# Reading a Minibinder Interface on a Response Regulator Receiver Domain

Target, a response regulator receiver domain-containing protein from Propionivibrio: MKLLLVEDSRLLRERLRGMIRAIPGCEIVAEADTELDARLRVDQQRPDVVVLDLRLRGGSGLSVLDYVKARLPDVIIIVLTNYGDAEYRARCLDLGADYFFDKSRDIDTFLGVLGELQLRLFAPAEEAAGATRTTIGAAEEREAT

Starting minibinder, 63 residues: MSERRRREIREFVVGLREDERRFIRRHEEAVAKGDEKGAEFWMRMGVDEARRTIRENEELLRQ

Predicted complex (target, then binder):
Amino acid sequence: MKLLLVEDSRLLRERLRGMIRAIPGCEIVAEADTELDARLRVDQQRPDVVVLDLRLRGGSGLSVLDYVKARLPDVIIIVLTNYGDAEYRARCLDLGADYFFDKSRDIDTFLGVLGELQLRLFAPAEEAAGATRTTIGAAEEREAT
Amino acid sequence: MSERRRREIREFVVGLREDERRFIRRHEEAVAKGDEKGAEFWMRMGVDEARRTIRENEELLRQ
């Protein structure tokens, strides 16, 4: 699962990078701290998931959201922001964000969602089923003597 | 600044002007519906941010 991390706080990017790397199958293919770089990375890397802050130095998170949906309509957009207001949540979801999380309260939930997305949508089909396979087709040696 | 970077910035500004127009329209629609919270959202998080970003990048192109 290819992830683009759009966040202008270097300290938070470092923390998120460490936590996301602990999720098997998640790969941060690029990071961006401005809107221009986020747009370029979307085109270059074509991520499966974009983690997006609404407010960026040198850009607008809403403009990034619109750009990503226009280029990659099937991409999963997770908004992770300090602007956890219900109004902002409603507006972002209407624009096509798939998830909305508050940086100060929802980091564990955000990480849980990444793990679930990786497992259910991007893992090999056998792993994605989530069931322990207990049926071994008993390919016993044929007693064709 | 490289010519490749200058071209990237020019194309980005073109896209930002398109975004600004879309955000202005969403703001105007919210105003027409009496949706004051939506109108403020589109202005603050859409229009104002797009305008600021355009100004900053146009200044880079003048250097």
């Amino acid at each position: 699962m290819k992830l683009l991390l759009v966040e202008d706080s270097r300290l938070l990017r470092e923390r998120l990078r460490g936590m996301i790397r602990a999720i098997p199958g998640c790969e941060i293919v690029a990071e961006a701290d401005t809107e221009l770089d986020a747009r370029l990375r979307v085109d270059q890397q074509r991520p499966d998931v974009v983690v997006l802050d609404l407010r960026l130095r040198g850009g607008s998170g809403l403009s990034v959201l619109d750009y990503v949906k226009a280029r990659l309509p099937d991409v999963i957009i997770i908004v992770l922001t300090n602007y956890g207001d219900a109004e902002y949540r409603a507006r972002c979801l209407d624009l096509g964000a798939d998830y909305f999380f508050d940086k100060s309260r929802d980091i564990d939930t955000f990480l849980g969602v990444l793990g679930e997305l990786q497992l259910r949508l991007f893992a090999p089909a056998e792993e994605a089923a989530g069931a322990t396979r207990t049926t071994i087709g008993a390919a016993e040696e044929r007693e064709a003597t | 600044m490289s010519e490749r970077r200058r071209r990237e910035i020019r194309e980005f500004v073109v896209g930002l002007r398109e975004d600004e127009r879309r955000f202005i329209r969403r703001h105007e629609e919210a105003v027409a519906k009496g949706d004051e919270k939506g109108a403020e959202f589109w202005m603050r998080m859409g229009v104002d941010e797009a305008r600021r970003t355009i100004r900053e990048n146009e200044e880079l192109l003048r250097q």

The site joined a charged helical patch of the target (E35, D37 and R39, around L36 and L40) to a more hydrophobic stretch (L62, Y88 and L95) bordered by D66, E87 and R91. The binder's first helix ran from target L36 to D66, while its second covered target Y88 and the loop at G59 and S60.

All structures and outcomes here were computed, and none was measured. Each candidate was made from the running best, initially the starting design, and compared with it. Residues belong to the binder unless identified as the target's.

## 1. F12Y/K37R

F12, on the first helix, packed against target E35, L36 and R39. K37, on the second, lay against target E87. Carrying F12Y/K37R, the design was predicted to be a weaker binder than the running best.

Y12 added a hydrogen bond to target E35 and R37 still touched target E87, but R26 lost its salt bridge to target D66 and E49 left target S60. Those distant losses may have outweighed the new bond.

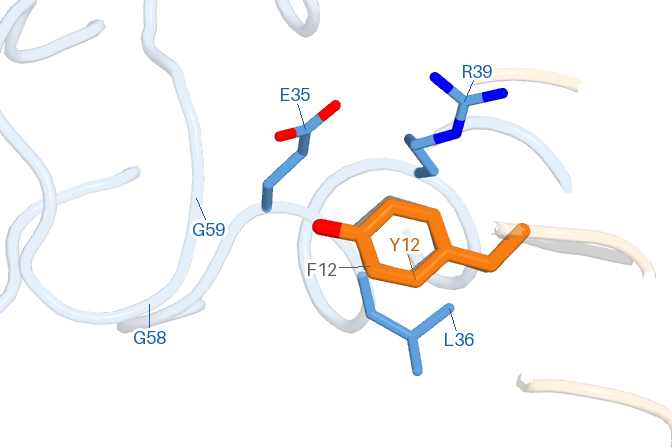
F12Y near target E35, L36 and R39, with the old side chain gray, the new one orange and target residues blue. In every panel, a dashed line is a polar contact in that particular model; only those that persist from model to model count as bonds in the text.

## 2. D19L/F41Y

D19, on the first helix, paired with target R39 and hydrogen-bonded to target S63, close to the like charges of target E35 and D66. F41, on the second, packed against target L62, Y88 and R91. With D19L/F41Y, the predicted association deteriorated sharply.

The variant could not be placed reliably. Leucine may have failed polar partners, or the added hydroxyl may have crowded a hydrophobic contact.

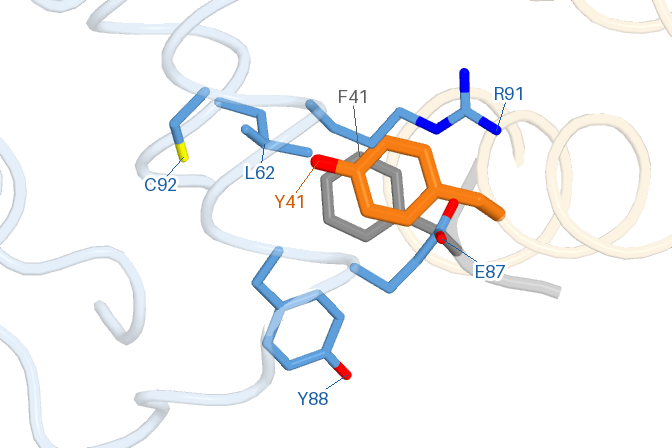
F41Y among target L62, E87, Y88, R91 and C92.

## 3. G38A/E49A

On the second helix, G38 grazed target E87 and R91, and E49 rested on target S60. With G38A/E49A, the binder was predicted to rank below the running best.

A38 made a backbone hydrogen bond to target E87, but A49 scarcely reached target S60. R26 lost its salt bridge and R52 its bond to the target G59 backbone, suggesting a looser hold on the loop and nearby helix.

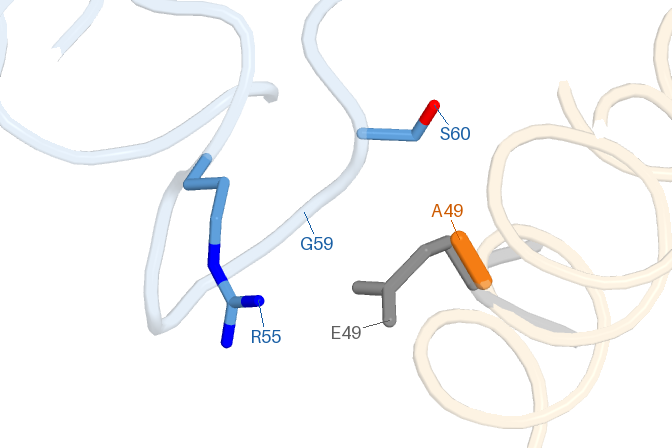
E49A beside target R55, G59 and S60.

## 4. W42I/M45F

On the second helix, W42 packed against target L62 and L95, and M45 against target L54, L62 and Y88. W42I/M45F was expected to strengthen the complex, and became the running best.

I42 only brushed target L95. F45 kept methionine's partners, added target Y83 and made a backbone hydrogen bond to target S60, while R44 also reached target Y83. A rigid ring plausibly suited this aromatic and leucine-rich patch, although neither edit was tested alone.

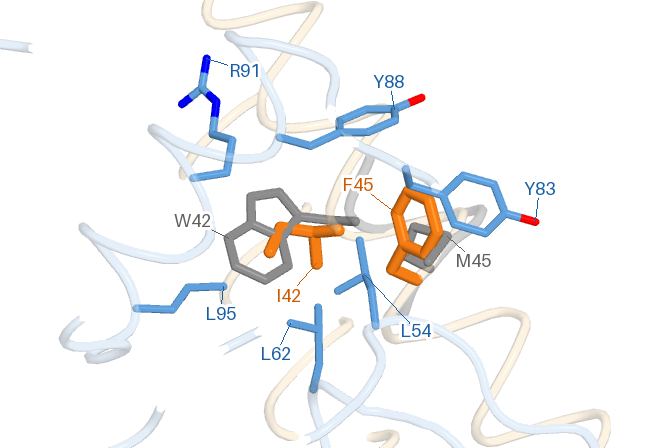
M45F and W42I among target L54, L62, Y83, Y88, R91 and L95.

## 5. R5E/K37A

R5, early in the first helix, packed against target L36 and formed a salt bridge with target D37. K37 touched target E87. Binding was modelled for R5E/K37A, and the result was a large loss relative to the running best.

A37 still touched target E87, but E5 had no lasting contact, and F41 lost its packing on target L54. Placing an acid opposite target D37 probably released this end of the helix.

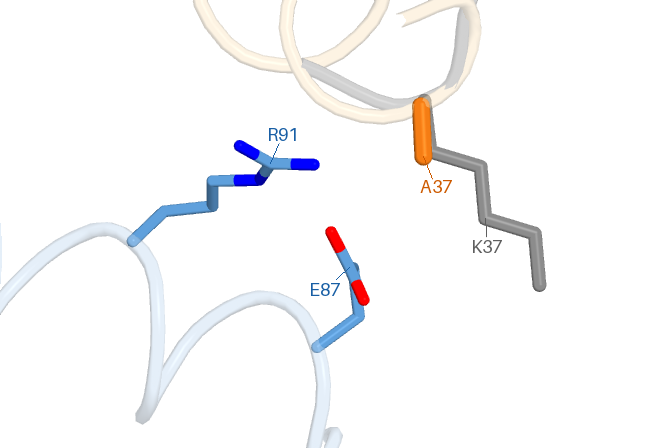
K37A beside target E87 and R91.

## 6. R5M/D35N

R5 held target L36 and D37, while D35, in the loop between the helices, paired with target R91. Carrying R5M/D35N, the design was predicted to be a far weaker binder than the running best.

No dependable complex emerged. Both edits removed a charge used in a salt bridge, which may explain the loss without showing which mattered more.

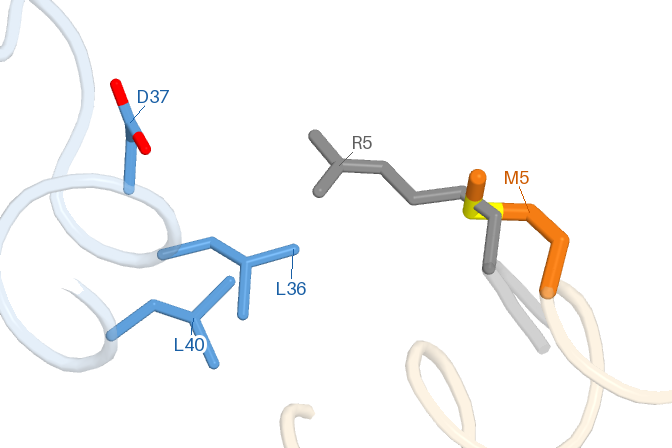
R5M beside target L36, D37 and L40.

## 7. F12W/F45Y

F12 covered target E35, L36 and R39, and F45 sat among target L54, L62, Y83 and Y88. With F12W/F45Y, the modelled association deteriorated greatly.

The binder's position became uncertain, leaving no contacts to interpret. Tryptophan may have been too bulky, or the tyrosine hydroxyl may have been buried without a partner.

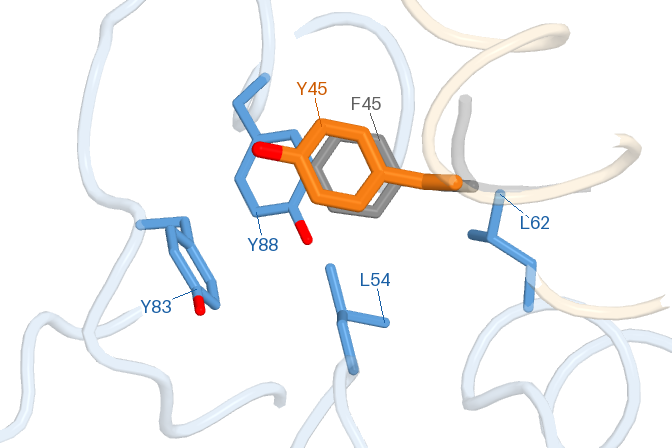
F45Y among target L54, L62, Y83 and Y88.

## 8. H27Y/R44A/F45N

H27, on the first helix, had no regular target contact. R44 packed against target Y83 and hydrogen-bonded to target Y88, near the like charge of target R55. F45 occupied the adjacent hydrophobic patch. With H27Y/R44A/F45N, the binder was predicted to rank far below the running best.

Neither Y27 nor A44 engaged the target. N45 touched and hydrogen-bonded to target Y88 but abandoned the ring's other partners. A small amide was probably a poor substitute for broad nonpolar packing.

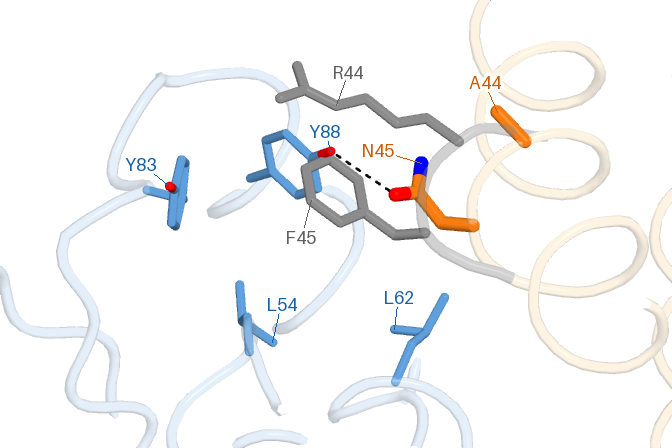
F45N and R44A near target L54, L62, Y83 and Y88.

## 9. K37A/T53R

K37 touched target E87, and T53, further along the second helix, rested on target G59. K37A/T53R was expected to weaken the complex severely.

The prediction gave no trustworthy arrangement, so contacts could not explain the loss. K37A had now appeared in two large predicted losses, but never alone.

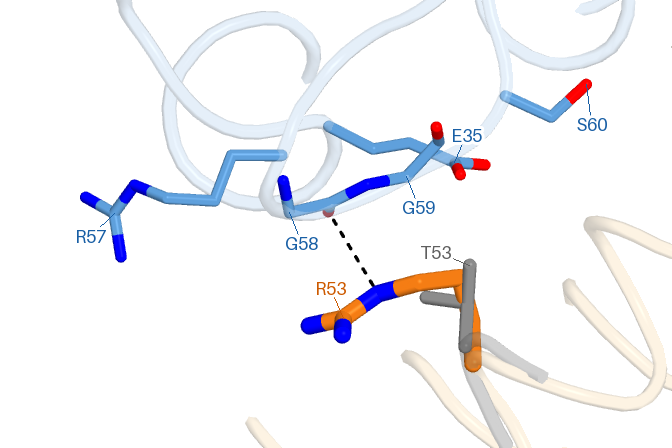
T53R near target E35, R57, G58, G59 and S60.

## 10. F12E/R26A/K37E

F12 packed against target E35, L36 and R39. R26, late in the first helix, paired with target D66, and K37 touched target E87. Binding was computed for F12E/R26A/K37E, and the result was a steep loss relative to the running best.

No reliable binding mode remained. Removing a ring and two positive charges, while adding acids near target glutamates, plausibly harmed both packing and electrostatics.

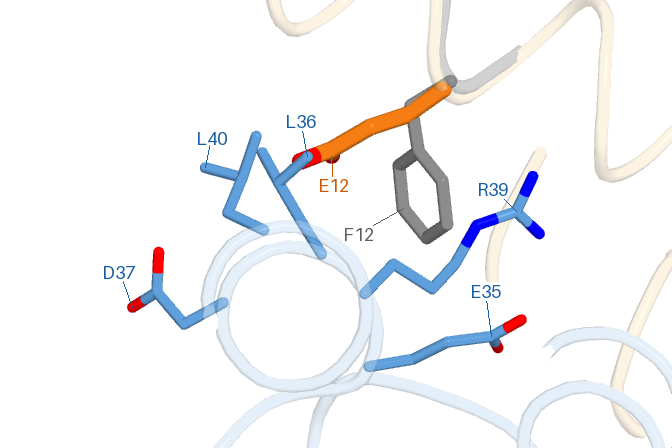
F12E, laid onto the earlier design's pose, near target E35, L36, D37, R39 and L40.

## 11. F12K/F41W

F12 lay over target E35, L36 and R39, and F41 against target L54, L62, Y88 and R91. Carrying F12K/F41W, the design was predicted to be a much weaker binder than the running best.

The complex could not be modelled with confidence. Lysine would replace a flat ring with a positive charge near target R39, and tryptophan may have overfilled the space at 41.

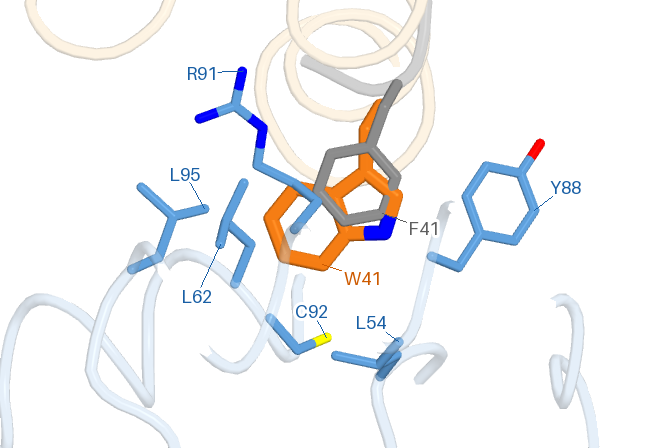
F41W among target L54, L62, Y88, R91, C92 and L95.

## 12. D19T/K37R

D19 paired with target R39 but sat near the like charge of target E35. K37 touched target E87. With D19T/K37R, the predicted association improved, and this became the running best.

T19 hydrogen-bonded to target R39 and D66 and packed against target S63. R37 kept the existing contact, though F41 left target L54 and R44 left target Y83. A neutral hydroxyl can serve both positive and negative partners without repulsion, making T19 the likelier, though unproven, source of the gain.

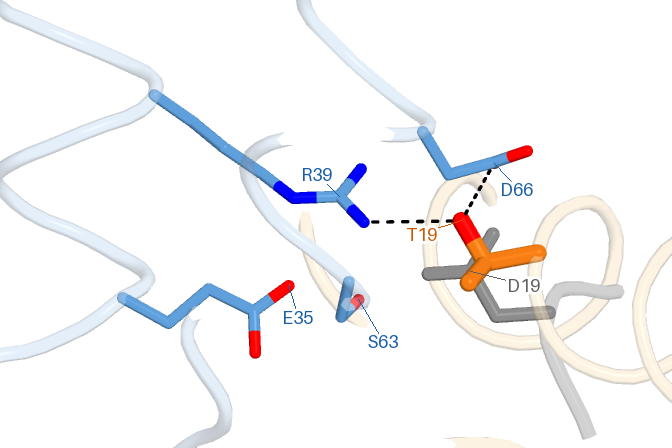
D19T among target E35, R39, S63 and D66.

## 13. T19S/T53R

T19 bridged target R39 and D66 and packed against target S63, while T53 rested on target G59. With T19S/T53R, the binder was predicted to rank below the running best.

S19 kept both hydrogen bonds but lost the packing, suggesting that threonine's methyl group was useful. R53 still touched target G59. However, R44 also lost its bond to target Y88 and F45 left target L54, so the cause remained uncertain.

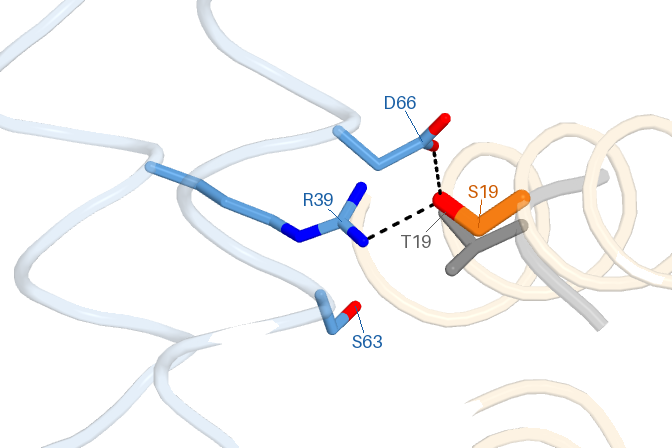
T19S among target R39, S63 and D66.

## 14. G15D/R26Y/T53Q

G15, on the first helix, grazed target R39. R26 now packed against target L95, and T53 against target G59. G15D/R26Y/T53Q was expected to leave the complex about as strong, and was not kept.

D15 made only glancing contacts, Y26 retained target L95, and Q53 touched target G58 and G59. F41 gained packing on target L54 and C92, while T19 left target S63 and R52 lost a backbone hydrogen bond. These shifts may have cancelled.

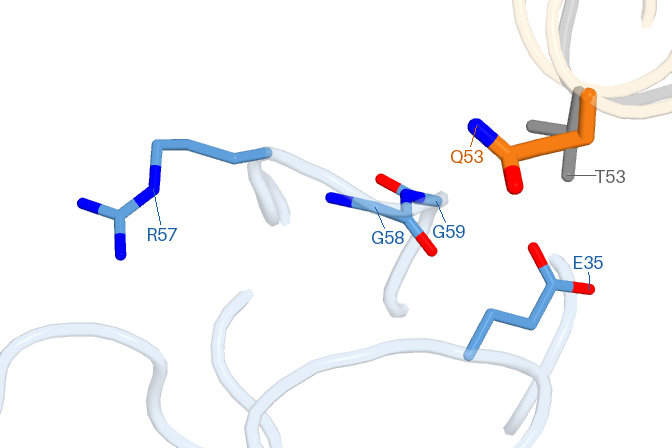
T53Q near target E35, R57, G58 and G59.

## 15. R22Y/R44P

R22, on the first helix, packed and paired with target D66. R44 hydrogen-bonded to target Y88, near target R55. Binding was modelled for R22Y/R44P, and the result was a large loss relative to the running best.

Both new residues scarcely met the target. R26 traded target L95 for a salt bridge with target D94, and F23 left target S63. Losing R22's salt bridge was probably costly, and proline, lacking a backbone NH, may have distorted the second helix.

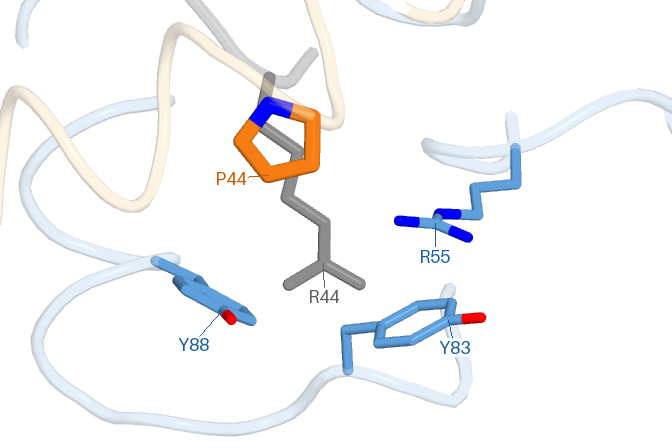
R44P near target R55, Y83 and Y88.

## 16. R37D/E56Q

R37 lay against target E87, and E56, late in the second helix, grazed target G58. Carrying R37D/E56Q, the design was predicted to be about as good a binder as the running best, which stayed in place.

Binder D37 sat near the like charge of target E87, and Q56 brushed target R57 and G58. Tolerance of this reversal suggested that positive charge at 37 was dispensable here.

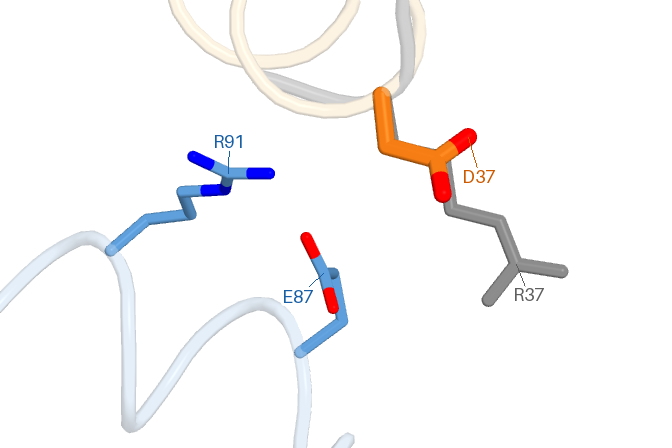
R37D beside target E87 and R91.

## 17. F12Y/F41A/I42W

F12 covered target E35, L36 and R39, F41 packed against target L62, Y88 and R91, and I42 had no persistent contact. With F12Y/F41A/I42W, the computed association improved, giving a new running best.

Y12 added a hydrogen bond to target E35. A41 touched only target R91, while W42 packed against target R91, D94 and L95. F23 reached target L95 and F45 reached target D85 and E87, although D35 lost its salt bridge and R37 left target E87.

Shrinking 41 may have let the restored tryptophan settle differently. F12Y had also accompanied a predicted loss in candidate 1, so its own contribution was unclear.

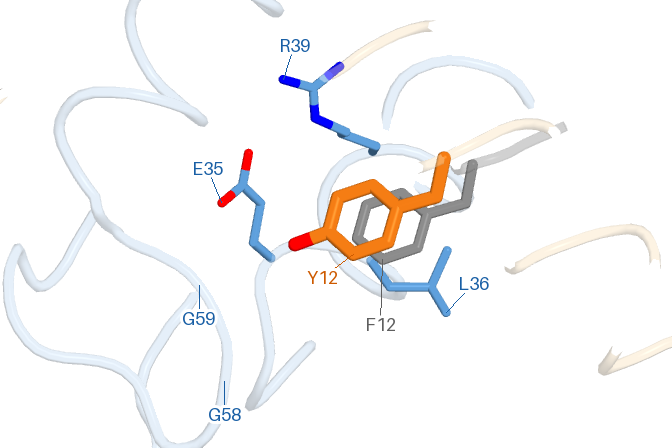
F12Y near target E35, L36, R39, G58 and G59.

## 18. Y12Q/A41E

Y12 packed against target E35, L36 and R39 and hydrogen-bonded to the first of these. A41 touched target R91. With Y12Q/A41E, the binder was predicted to rank far below the running best, and the edits were dropped.

Q12 kept target L36 and R39 but lost target E35. E41 gained a salt bridge with target R91, and E49 a hydrogen bond to target S60. These apparently could not offset the missing ring and the packing lost by R22 and F45.

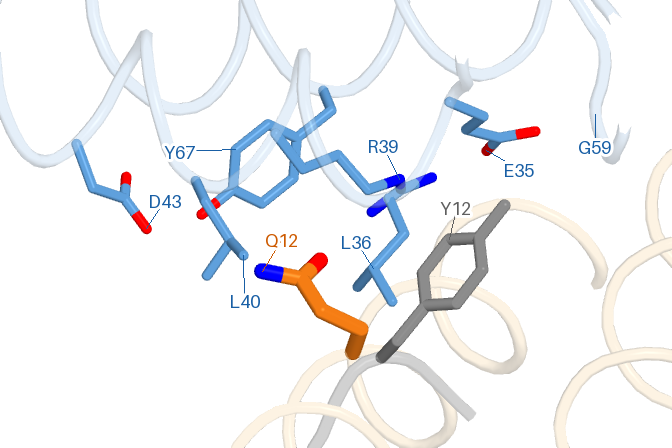
Y12Q near target E35, L36, R39 and L40.

## What the target wants from a binder

Candidate 17 was the best overall, with a confidently modelled interface and far better predicted binding than the start. It retained F12Y, D19T, K37R, F41A and M45F, with position 42 back to tryptophan.

Final sequence: MSERRRREIREYVVGLRETERRFIRRHEEAVAKGDERGAEAWMRFGVDEARRTIRENEELLRQ

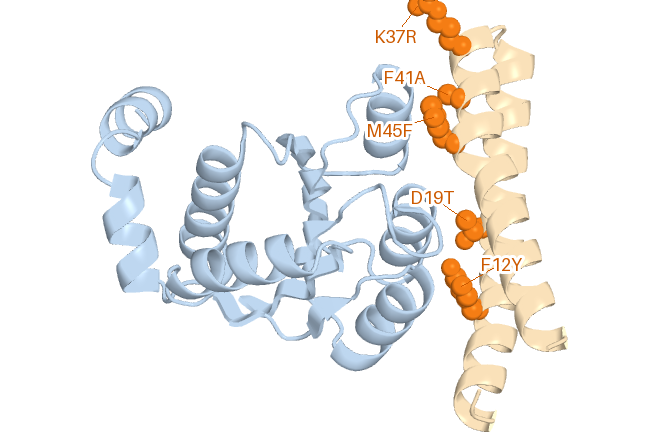
The final complex, with the target pale blue, the binder pale orange and side chains that differ from the start as orange spheres.

On the first helix, the predictions favor arginines at 5 and 22, paired with target D37 and D66, and phenylalanine or tyrosine at 12 over target L36 and R39. They favor threonine at 19, small and neutral between target R39 and D66. F23, never varied, supplied packing against target L62 and L95.

On the second helix, they favor phenylalanine at 45 against target Y83 and Y88, and alanine at 41 combined with tryptophan at 42 against target R91, D94 and L95. Positions 15, 26, 37, 53 and 56 tolerated some substitutions.

The predictions argue against removing the charge at 5 or 22, nonaromatic residues or tryptophan at 12, leucine at 19, larger rings at 41, proline at 44 and polar groups at 45. Because every candidate combined edits, these preferences remain inferences about individual positions.